Redesigning a minibinder against a MobA-like NTP transferase domain

A proline, its nonpolar ring offered from a helix, lay at the heart of the binding site, amid lysines and small hydrophobic patches. The target was a MobA-like NTP transferase domain-containing protein from Bacillaceae, and the binder was a three-helix design of 65 residues. Every structure and binding outcome described here was computed rather than measured.

Target sequence: MKGGIIAILLAAGKSSRMGINKLALPLGEATIGASALQKALNSNLDHILVVHRESDSLKWMGNEFFQPNVKNQWTAVICEEADLGQAHSLSCGLRFAIKMKPKGVMVLLADQPYLAEAIINDLISQYESQLPSDHPISFIASRLQEIPRPPILFSPKTFPEILKLKGDEGARQLFRNQSVLDGIFVDYENSQDFFDIDTKDDYQRVKGEVKS

Starting binder: MSEEDKKDYLKVYDELEELYEEYEKKYGDDLDYLLMYVIIFIIRDNPELRKKIKELIKEIRKELK

Folding the sequences together gives this model.
């Protein structure tokens, strides 16, 4: 087995609430999407799959991501079915990740630019520490205020279940079938780490905070 | 799923994965595991198909010896 822990960074979401590609909106000296990608690259993840729409030229990335020493750490994955819902974007990423023979797959959201790399690394560390056990867990998921959400790290035992998700179902829908999947939820307290930017109001709040 | 069904399903998952690994070791090939995962999903809720897959795995292992 040659694979590591591969991230699926979901960057193919609809921007209907904002009317523009929100990943391209400025956030500090980068963009929303670039900020999220940089956190993943700075983590202990072994490779990043950036799942995006065919129509997205990825201009929200800066030139630094295309330098040879960085570009080898991520791969763009076009998802032609992204309009059918988030489950299809996840499946696109997973089909690519399977070719890399991963030990696990972590789902990340490109619209969570403040996610701490320490959270990513904490989940990786806990997952890897239990891999040698007789009964390894099938997933380890972040939970904020009793609600599971990305990042979520999945073992290969979950891949059949992920491949059957439909429509706008996200990775958290797998928790409705916990009778087959054994996993762990890790509670985090800082809601700012998990803040996703969905609306113009969301963006205006974070833009004001960054300036001050 | 009953506990018996769940155990049988997970055992078939393990046996099929082991078969892929045995093949890779013997021939030095890198197999595409996507089909394996799709097969596992298809047989999840069908005990008769799980039985047939277990029989097929046994036959394939004879050929790998």
């Amino acid at each position: 087995m040659k694979g590591g822990i591969i991230a699926i960074l979901l960057a193919a979401g609809k921007s209907s609430r904002m009317g523009i590609n929100k990943l391209a909106l400025p956030l500090g000296e980068a963009t929303i999407g670039a900020s999220a990608l940089q956190k993943a690259l700075n983590s202990n993840l072994d490779h990043i799959l950036v799942v995006h729409r065919e129509s997205d030229s990825l201009k929200w990335m800066g030139n630094e991501f295309f330098q040879p020493n960085v570009k080898n750490q991520w791969t763009a994955v076009i998802c032609e079915e992204a309009d059918l819902g988030q489950a299809h974007s996840l499946s696109c990423g997973l089909r690519f990740a399977i070719k890399m023979k991963p030990k696990g797959v972590m789902v990340l959201l490109a619209d969570q630019p403040y996610l701490a790399e320490a959270i990513i690394n904490d989940l990786i560390s806990q997952y890897e520490s239990q891999l040698p056990s007789d009964h390894p867990i099938s997933f380890i998921a972040s939970r904020l205020q009793e609600i599971p959400r990305p990042p979520i790290l999945f073992s290969p035992k979950t891949f059949p279940e992920i491949l059957k998700l439909k429509g706008d179902e996200g990775a958290r829908q797998l928790f409705r079938n916990q009778s087959v999947l054994d996993g762990i939820f890790v509670d985090y307290e800082n809601s700012q780490d998990f803040f996703d930017i969905d609306t113009k109001d969301d963006y205006q709040r974070v833009k004001g905070e960054v300036k001050s | 799923m009953s506990e018996e069904d769940k155990k049988d399903y997970l055992k078939v998952y393990d046996e099929l994965e082991e078969l892929y690994e045995e093949y890779e070791k013997k021939y030095g090939d890198d197999l595409d595991y996507l089909l394996m995962y799709v097969i596992i999903f298809i047989i999840r809720d069908n005990p008769e198909l799980r039985k047939k897959i277990k029989e097929l795995i046994k036959e394939i292992r004879k050929e790998l010896k």

In the starting model, the binder's second helix set Tyr37, Ile40 and Phe41 against that proline, target Pro160. The first helix reached target Lys157 and Val180, while binder Glu24 and Asp30 formed salt bridges with target Lys101. Each variant was made from the running best, initially this design, and compared with it.

1. Should Y13W and D32I be adopted, the prediction ran, the target would be held far more weakly. Binder Tyr13, in the first helix, had rested against target Lys157 and hydrogen-bonded to the backbone of Pro156 and Lys157, while binder Asp32, in a loop, had only grazed target Ile98. The variant could not be placed reliably on the target. Losing the tyrosine hydroxyl was a plausible cause, although the two replacements were not separated.

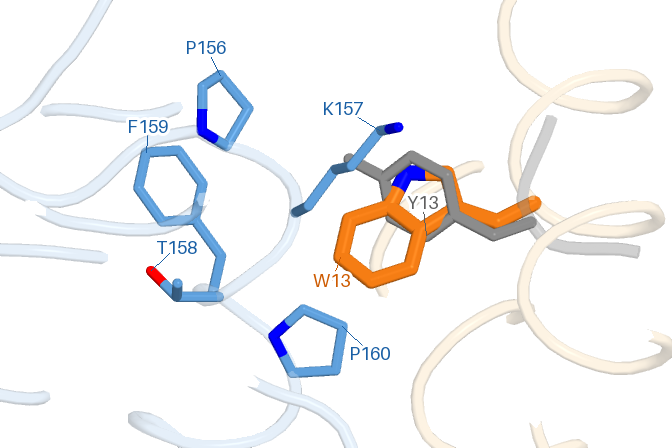
Y13W beside target Pro156, Lys157 and Pro160, with the old side chain in gray, the new one in orange and target residues in blue. Only one of the repeated predictions is pictured each time, with dashes for its possible hydrogen bonds; only those that persist from model to model count as bonds in the text.

2. The D14W variant probably bound the target far worse. Binder Asp14, in the first helix, had formed a salt bridge with target Lys157, and with tryptophan there no dependable complex emerged. A bulky, neutral ring cannot supply a countercharge, which suggested that the charge pair mattered.

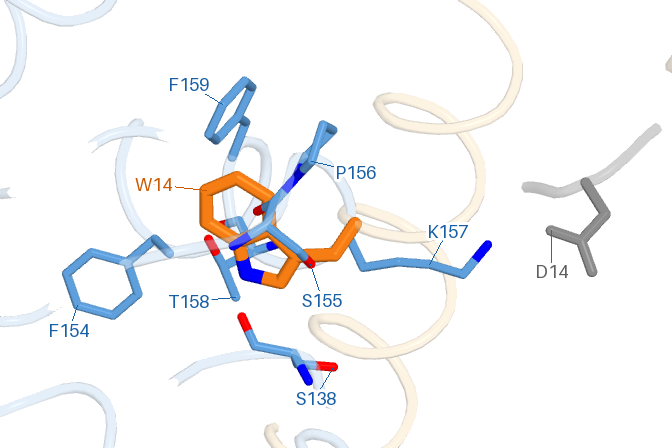
D14W, laid onto the earlier design's pose, near target Ser155, Pro156 and Lys157.

3. Swapped into the running best, M1V severely impaired predicted binding. Met1, at the binder's amino terminus, had merely brushed target Val180, yet the variant's position on the target became uncertain. So faint a contact did not explain so large a loss.

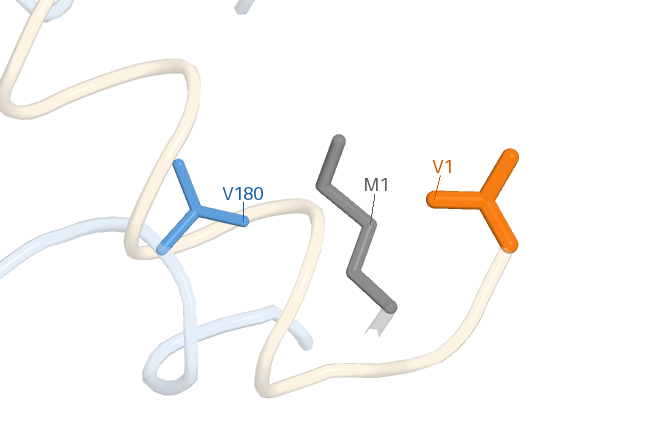
M1V, overlaid on the earlier design's pose, with target Val180.

4. The Y13D replacement greatly reduced computed affinity for the target. No trustworthy arrangement succeeded the one in which binder Tyr13 had met target Pro156 and Lys157. Aspartate is probably too short to reach the same backbone atoms, and it has no ring to lay along the lysine. Together with the tryptophan variant, this suggested a need for tyrosine's particular pairing of ring and hydroxyl.

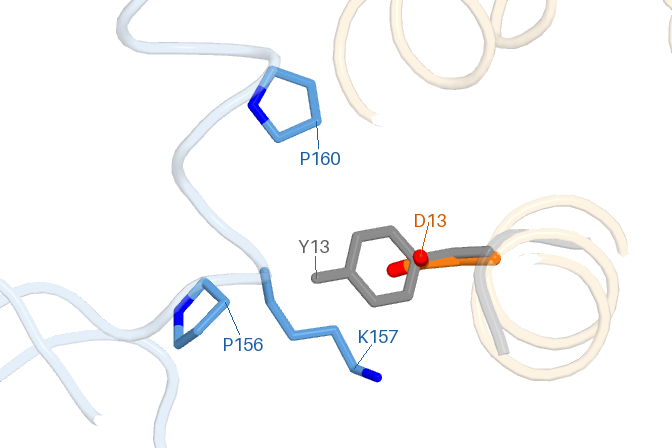
Y13D, superimposed on the earlier design's pose, with target Pro156, Lys157 and Pro160.

5. Per the model, Y9I probably impaired recognition of the target, and by a wide margin. Binder Tyr9, in the first helix, had leaned on Val180 in a target loop, whereas the variant found no convincing fit. Isoleucine is hydrophobic but shorter, and it branches near the backbone, so it may have failed to span the gap.

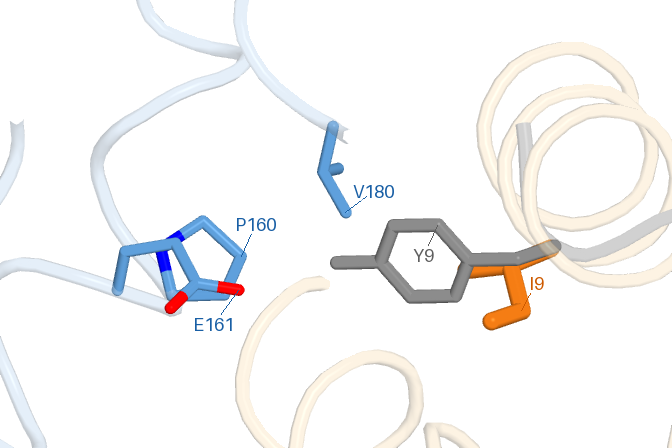
Y9I, laid onto the earlier design's pose, with target Pro160, Glu161 and Val180.

6. Introducing L31A into the binder sharply lowered its predicted affinity. Binder Leu31, in the loop between the first two helices, had hydrogen-bonded through its backbone to target Lys101. Alanine has the same backbone, so this contact did not explain why the variant lacked a reliable placement. The leucine may have helped to shape the loop.

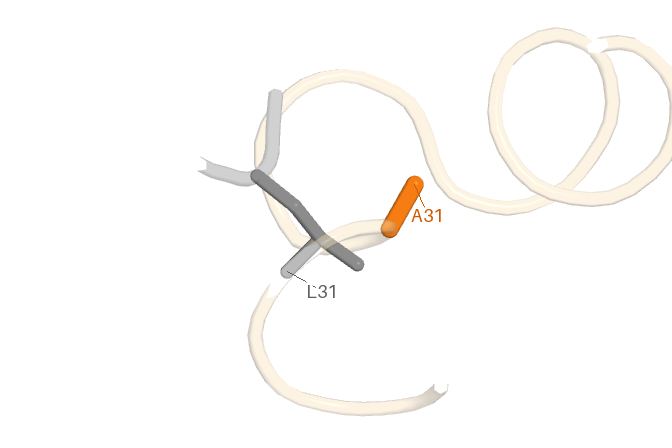
L31A, overlaid on the earlier design's pose, with no target residue close enough to be drawn.

7. Were L31A, L34E, F41G and E55K adopted together, the target was expected to be held far more weakly. In the binder's second helix, Leu34 had lain against target Arg95, Ile98 and Leu163, and Phe41 against target Pro160 and Lys164. Binder Glu55, in the third helix, had made no steady contact. The variant gave no credible complex, but L31A alone had done the same, so little could be concluded about its companions.

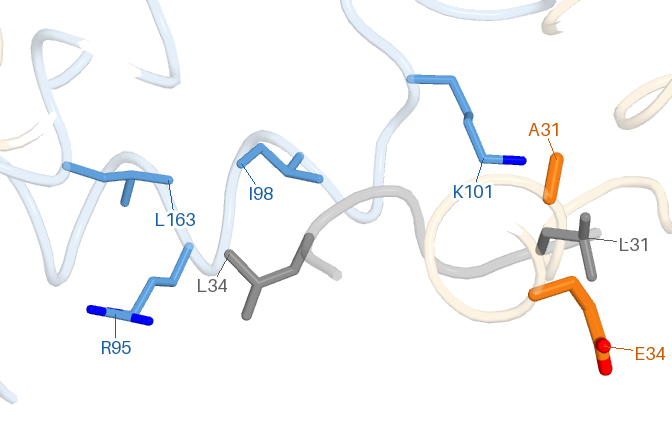
L34E and L31A, superimposed on the earlier design's pose, with target Arg95, Ile98, Lys101 and Leu163.

8. The variant carrying K6Y, L34E, Y37I and F41Y bound far worse in the prediction. Binder Lys6, in the first helix, had touched target Ser179 and Val180 and hydrogen-bonded to the serine's backbone. Binder Tyr37 had covered a nonpolar patch formed by target Ile98, Pro156, Phe159 and Pro160. With these altered along with binder Leu34 and Phe41, no clear binding mode remained. The loss of the ring at position 37 was a reasonable suspect, though it was not isolated.

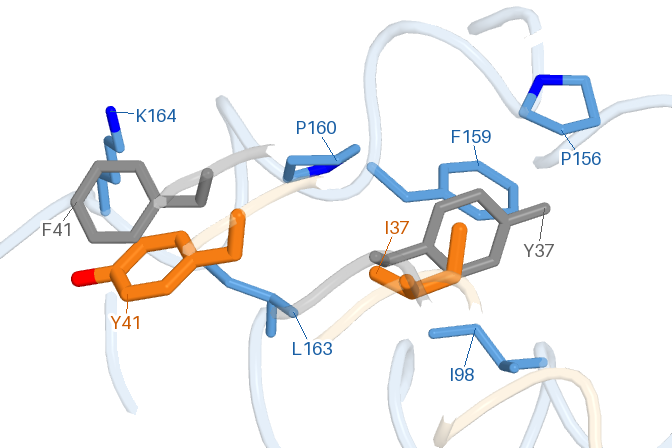
Y37I and F41Y with target Ile98, Phe159, Pro160 and Lys164.

9. Swapped alone into the running best, L34E boosted predicted binding and was carried forward. Binder Glu34 gave up the leucine's contacts with target Ile98 and Leu163 but stayed against Arg95, now forming a salt bridge with it. Binder Phe41 also gained contact with target Glu161. The charge pair may have outweighed the lost nonpolar contact in this setting. The same replacement had appeared in two rejected variants, showing how a combination can hide a useful change.

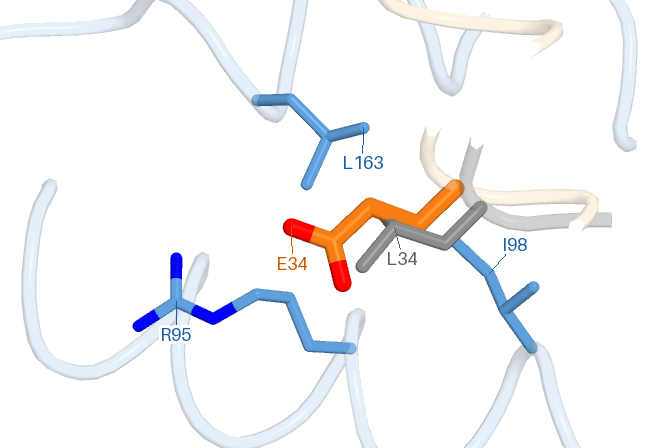
L34E with target Arg95, Ile98 and Leu163.

10. The paired replacements I40M and F41G greatly enhanced computed affinity, and both joined the running best. Binder Met40 lay against target Pro160, as the isoleucine had. Binder Gly41 lost the phenyl ring's contacts with target Pro160, Glu161 and Lys164, and its backbone hydrogen-bonded to Lys164 instead. Removing the ring may have let the lysine approach, or the flexible methionine may have fitted the proline better. This variant could not distinguish the two.

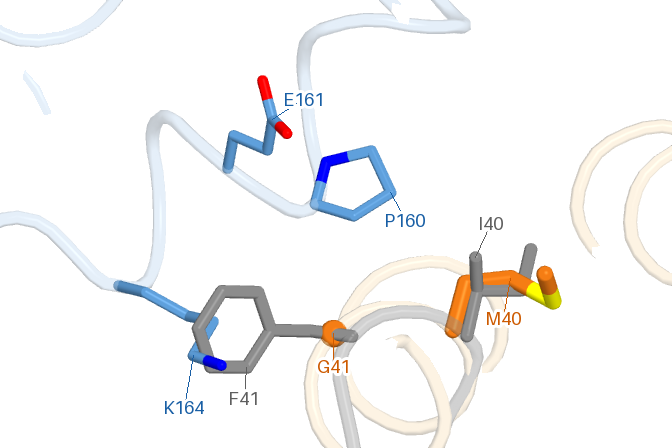
F41G and I40M with target Pro160, Glu161 and Lys164.

11. Per the model, Y37E probably did severe harm to recognition of the target. Binder Tyr37 had still been covering target Ile98, Pro156, Phe159 and Pro160, and without it the binder could not be positioned with any assurance. Glutamate would bring a charge to a nonpolar surface while covering less of it. Like the earlier isoleucine, it lacked the broad ring that this patch seemed to prefer.

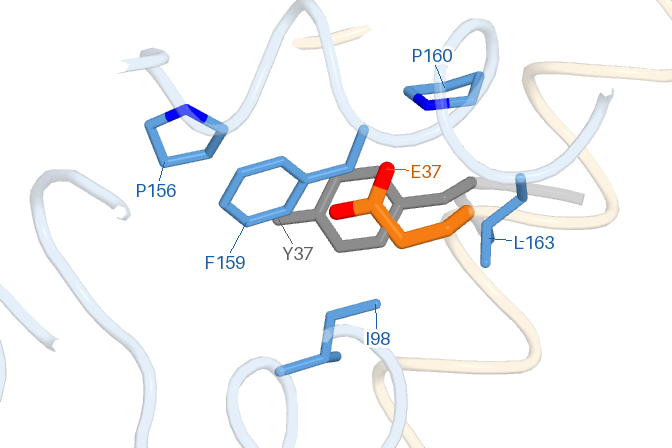
Y37E with target Ile98, Pro156, Phe159 and Pro160.

12. Introducing L10H, E24Q, L31F and Y37F lowered the binder's modelled affinity steeply. Binder Leu10 had lightly touched target Lys157 and Val180, and binder Leu31 by now only skimmed target Lys101. E24Q removed a charge that had paired with that lysine, while Y37F kept the ring but dropped its hydroxyl. The resulting complex was too uncertain to interpret, and no single replacement could be blamed.

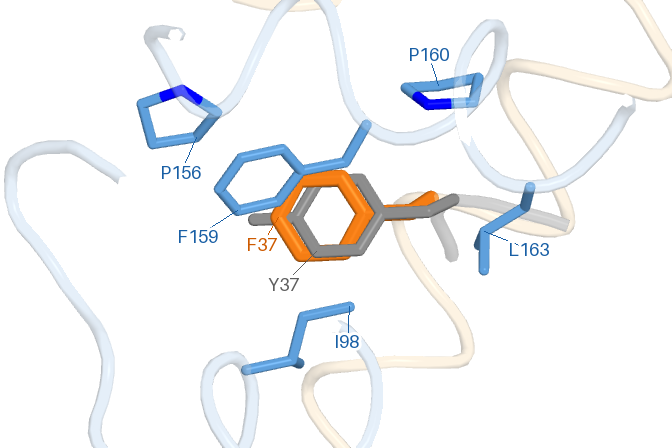
Y37F with target Ile98, Pro156, Phe159 and Pro160.

13. Should M36L, M40R, I57V and K65Q be adopted, the model indicated, the target would be held much more weakly. Of these binder positions, only Met40 had made steady contact, with target Pro160, and the variant had no well-defined seat. Charged arginine plausibly suited the proline less well than methionine or isoleucine, although the other replacements might have disturbed the binder's own fold.

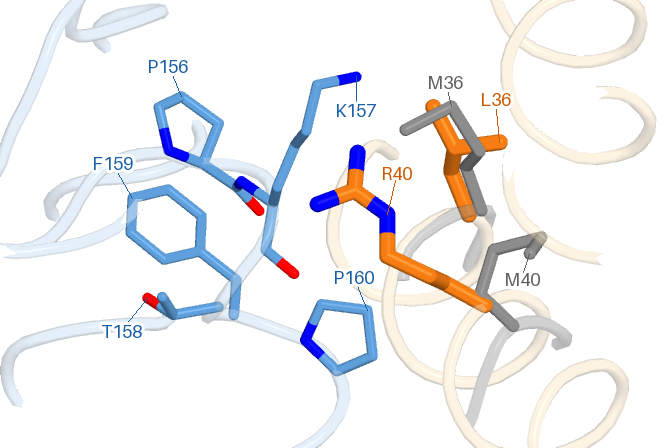
M40R and M36L, laid onto the earlier design's pose, with target Pro156, Phe159 and Pro160.

14. The variant with E34L and M40I was predicted to bind about equally well, and the running best stayed unchanged. Binder Glu34 had by then been touching target Arg95 without a salt bridge, and leucine kept that contact while regaining Ile98 and Leu163. Binder Ile40 met target Pro160 as methionine had. These reversions left F41G as the only difference from the starting design, so the glycine appeared sufficient for most of the gain so far.

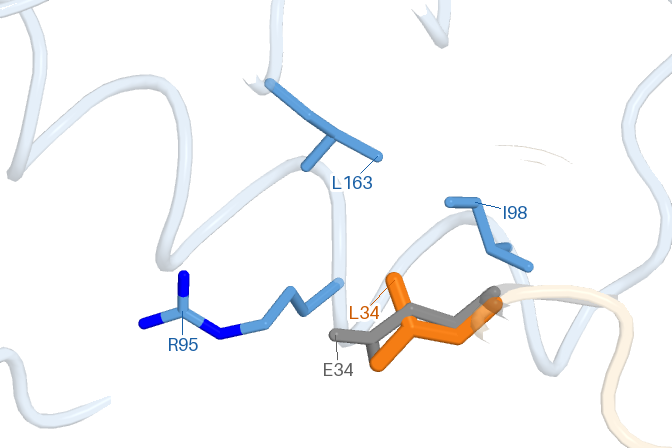
E34L with target Arg95, Ile98 and Leu163.

15. Swapped into the running best, Y33Q impaired predicted binding and was dropped. Binder Tyr33, in the second helix, had pressed against target Lys101, whereas glutamine made only glancing contact with Ile98 and Lys101. Binder Lys6 regained a hydrogen bond to the backbone of target Ser179, but this did not compensate. A smaller polar side chain seemed a poor substitute for an aromatic one here.

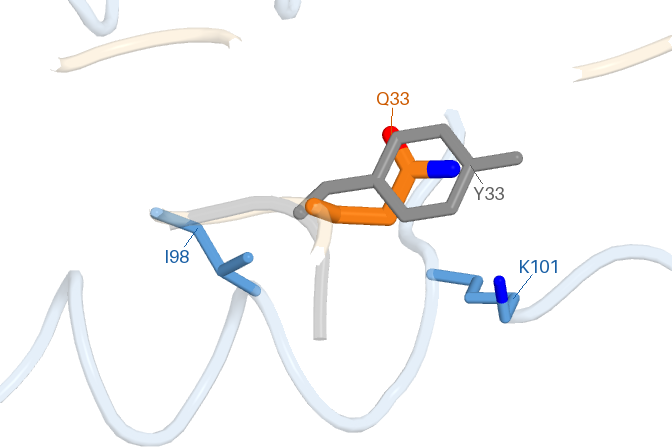
Y33Q with target Ile98 and Lys101.

16. Together, the replacements L10W, E15G, Y33W and P47K enhanced computed affinity, and all were kept. Where binder Leu10 had scarcely reached the target, Trp10 settled against its Lys157, Val180 and Leu181. Binder Trp33 only brushed target Ile98 and Lys101, so the tyrosine's closer contact was not indispensable. Binder positions 15 and 47 made no steady contact before or after, and binder Arg44 again came near the like charge of target Lys164. The large ring at position 10 offered the likeliest explanation for the gain, but it was never tested alone.

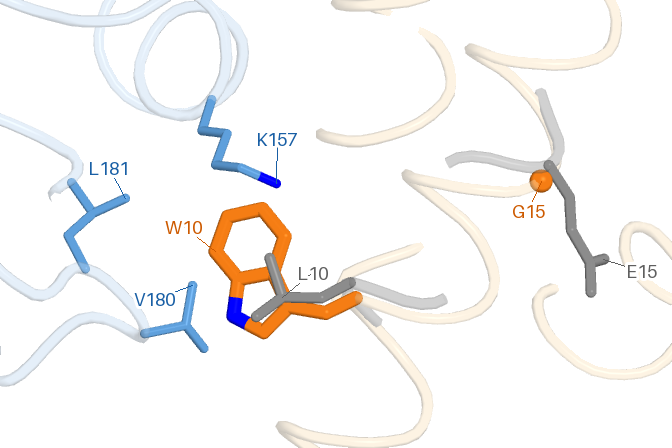
L10W and E15G with target Lys157, Val180 and Leu181.

This last variant was the best overall and was predicted to bind far better than the starting design. It carried L10W, E15G, Y33W, L34E, I40M, F41G and P47K.

Final binder: MSEEDKKDYWKVYDGLEELYEEYEKKYGDDLDWELMYVIMGIIRDNKELRKKIKELIKEIRKELK

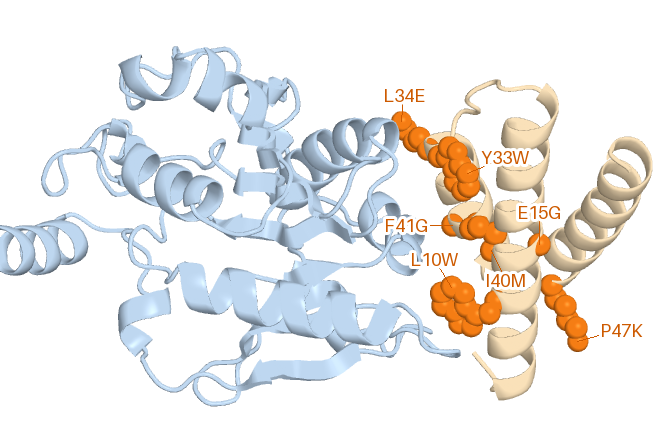
The whole final complex, with the target in pale blue, the binder in pale orange and side chains that differ from the start as orange spheres.

On the binder's second helix, the predictions favored Tyr37 over the target's nonpolar patch, methionine or isoleucine at position 40 against target Pro160, and glycine in place of phenylalanine at 41. Once that glycine was present, designs with glutamate or leucine at 34, facing target Arg95, fared similarly. Position 33 appeared to prefer an aromatic residue.

On the binder's first helix, they favored Tyr9 against target Val180, Tyr13 reaching the backbone of target Pro156 and Lys157, Asp14 pairing with that lysine, and possibly tryptophan at 10. The best design also kept its Glu24 and Asp30 opposite target Lys101. The predictions argued against replacing binder Tyr9, Tyr13, Asp14 or Tyr37 and, less certainly, against putting a charge at position 40. They also favored retaining binder Met1 and Leu31, whose replacement cost far more than their modest contacts suggested.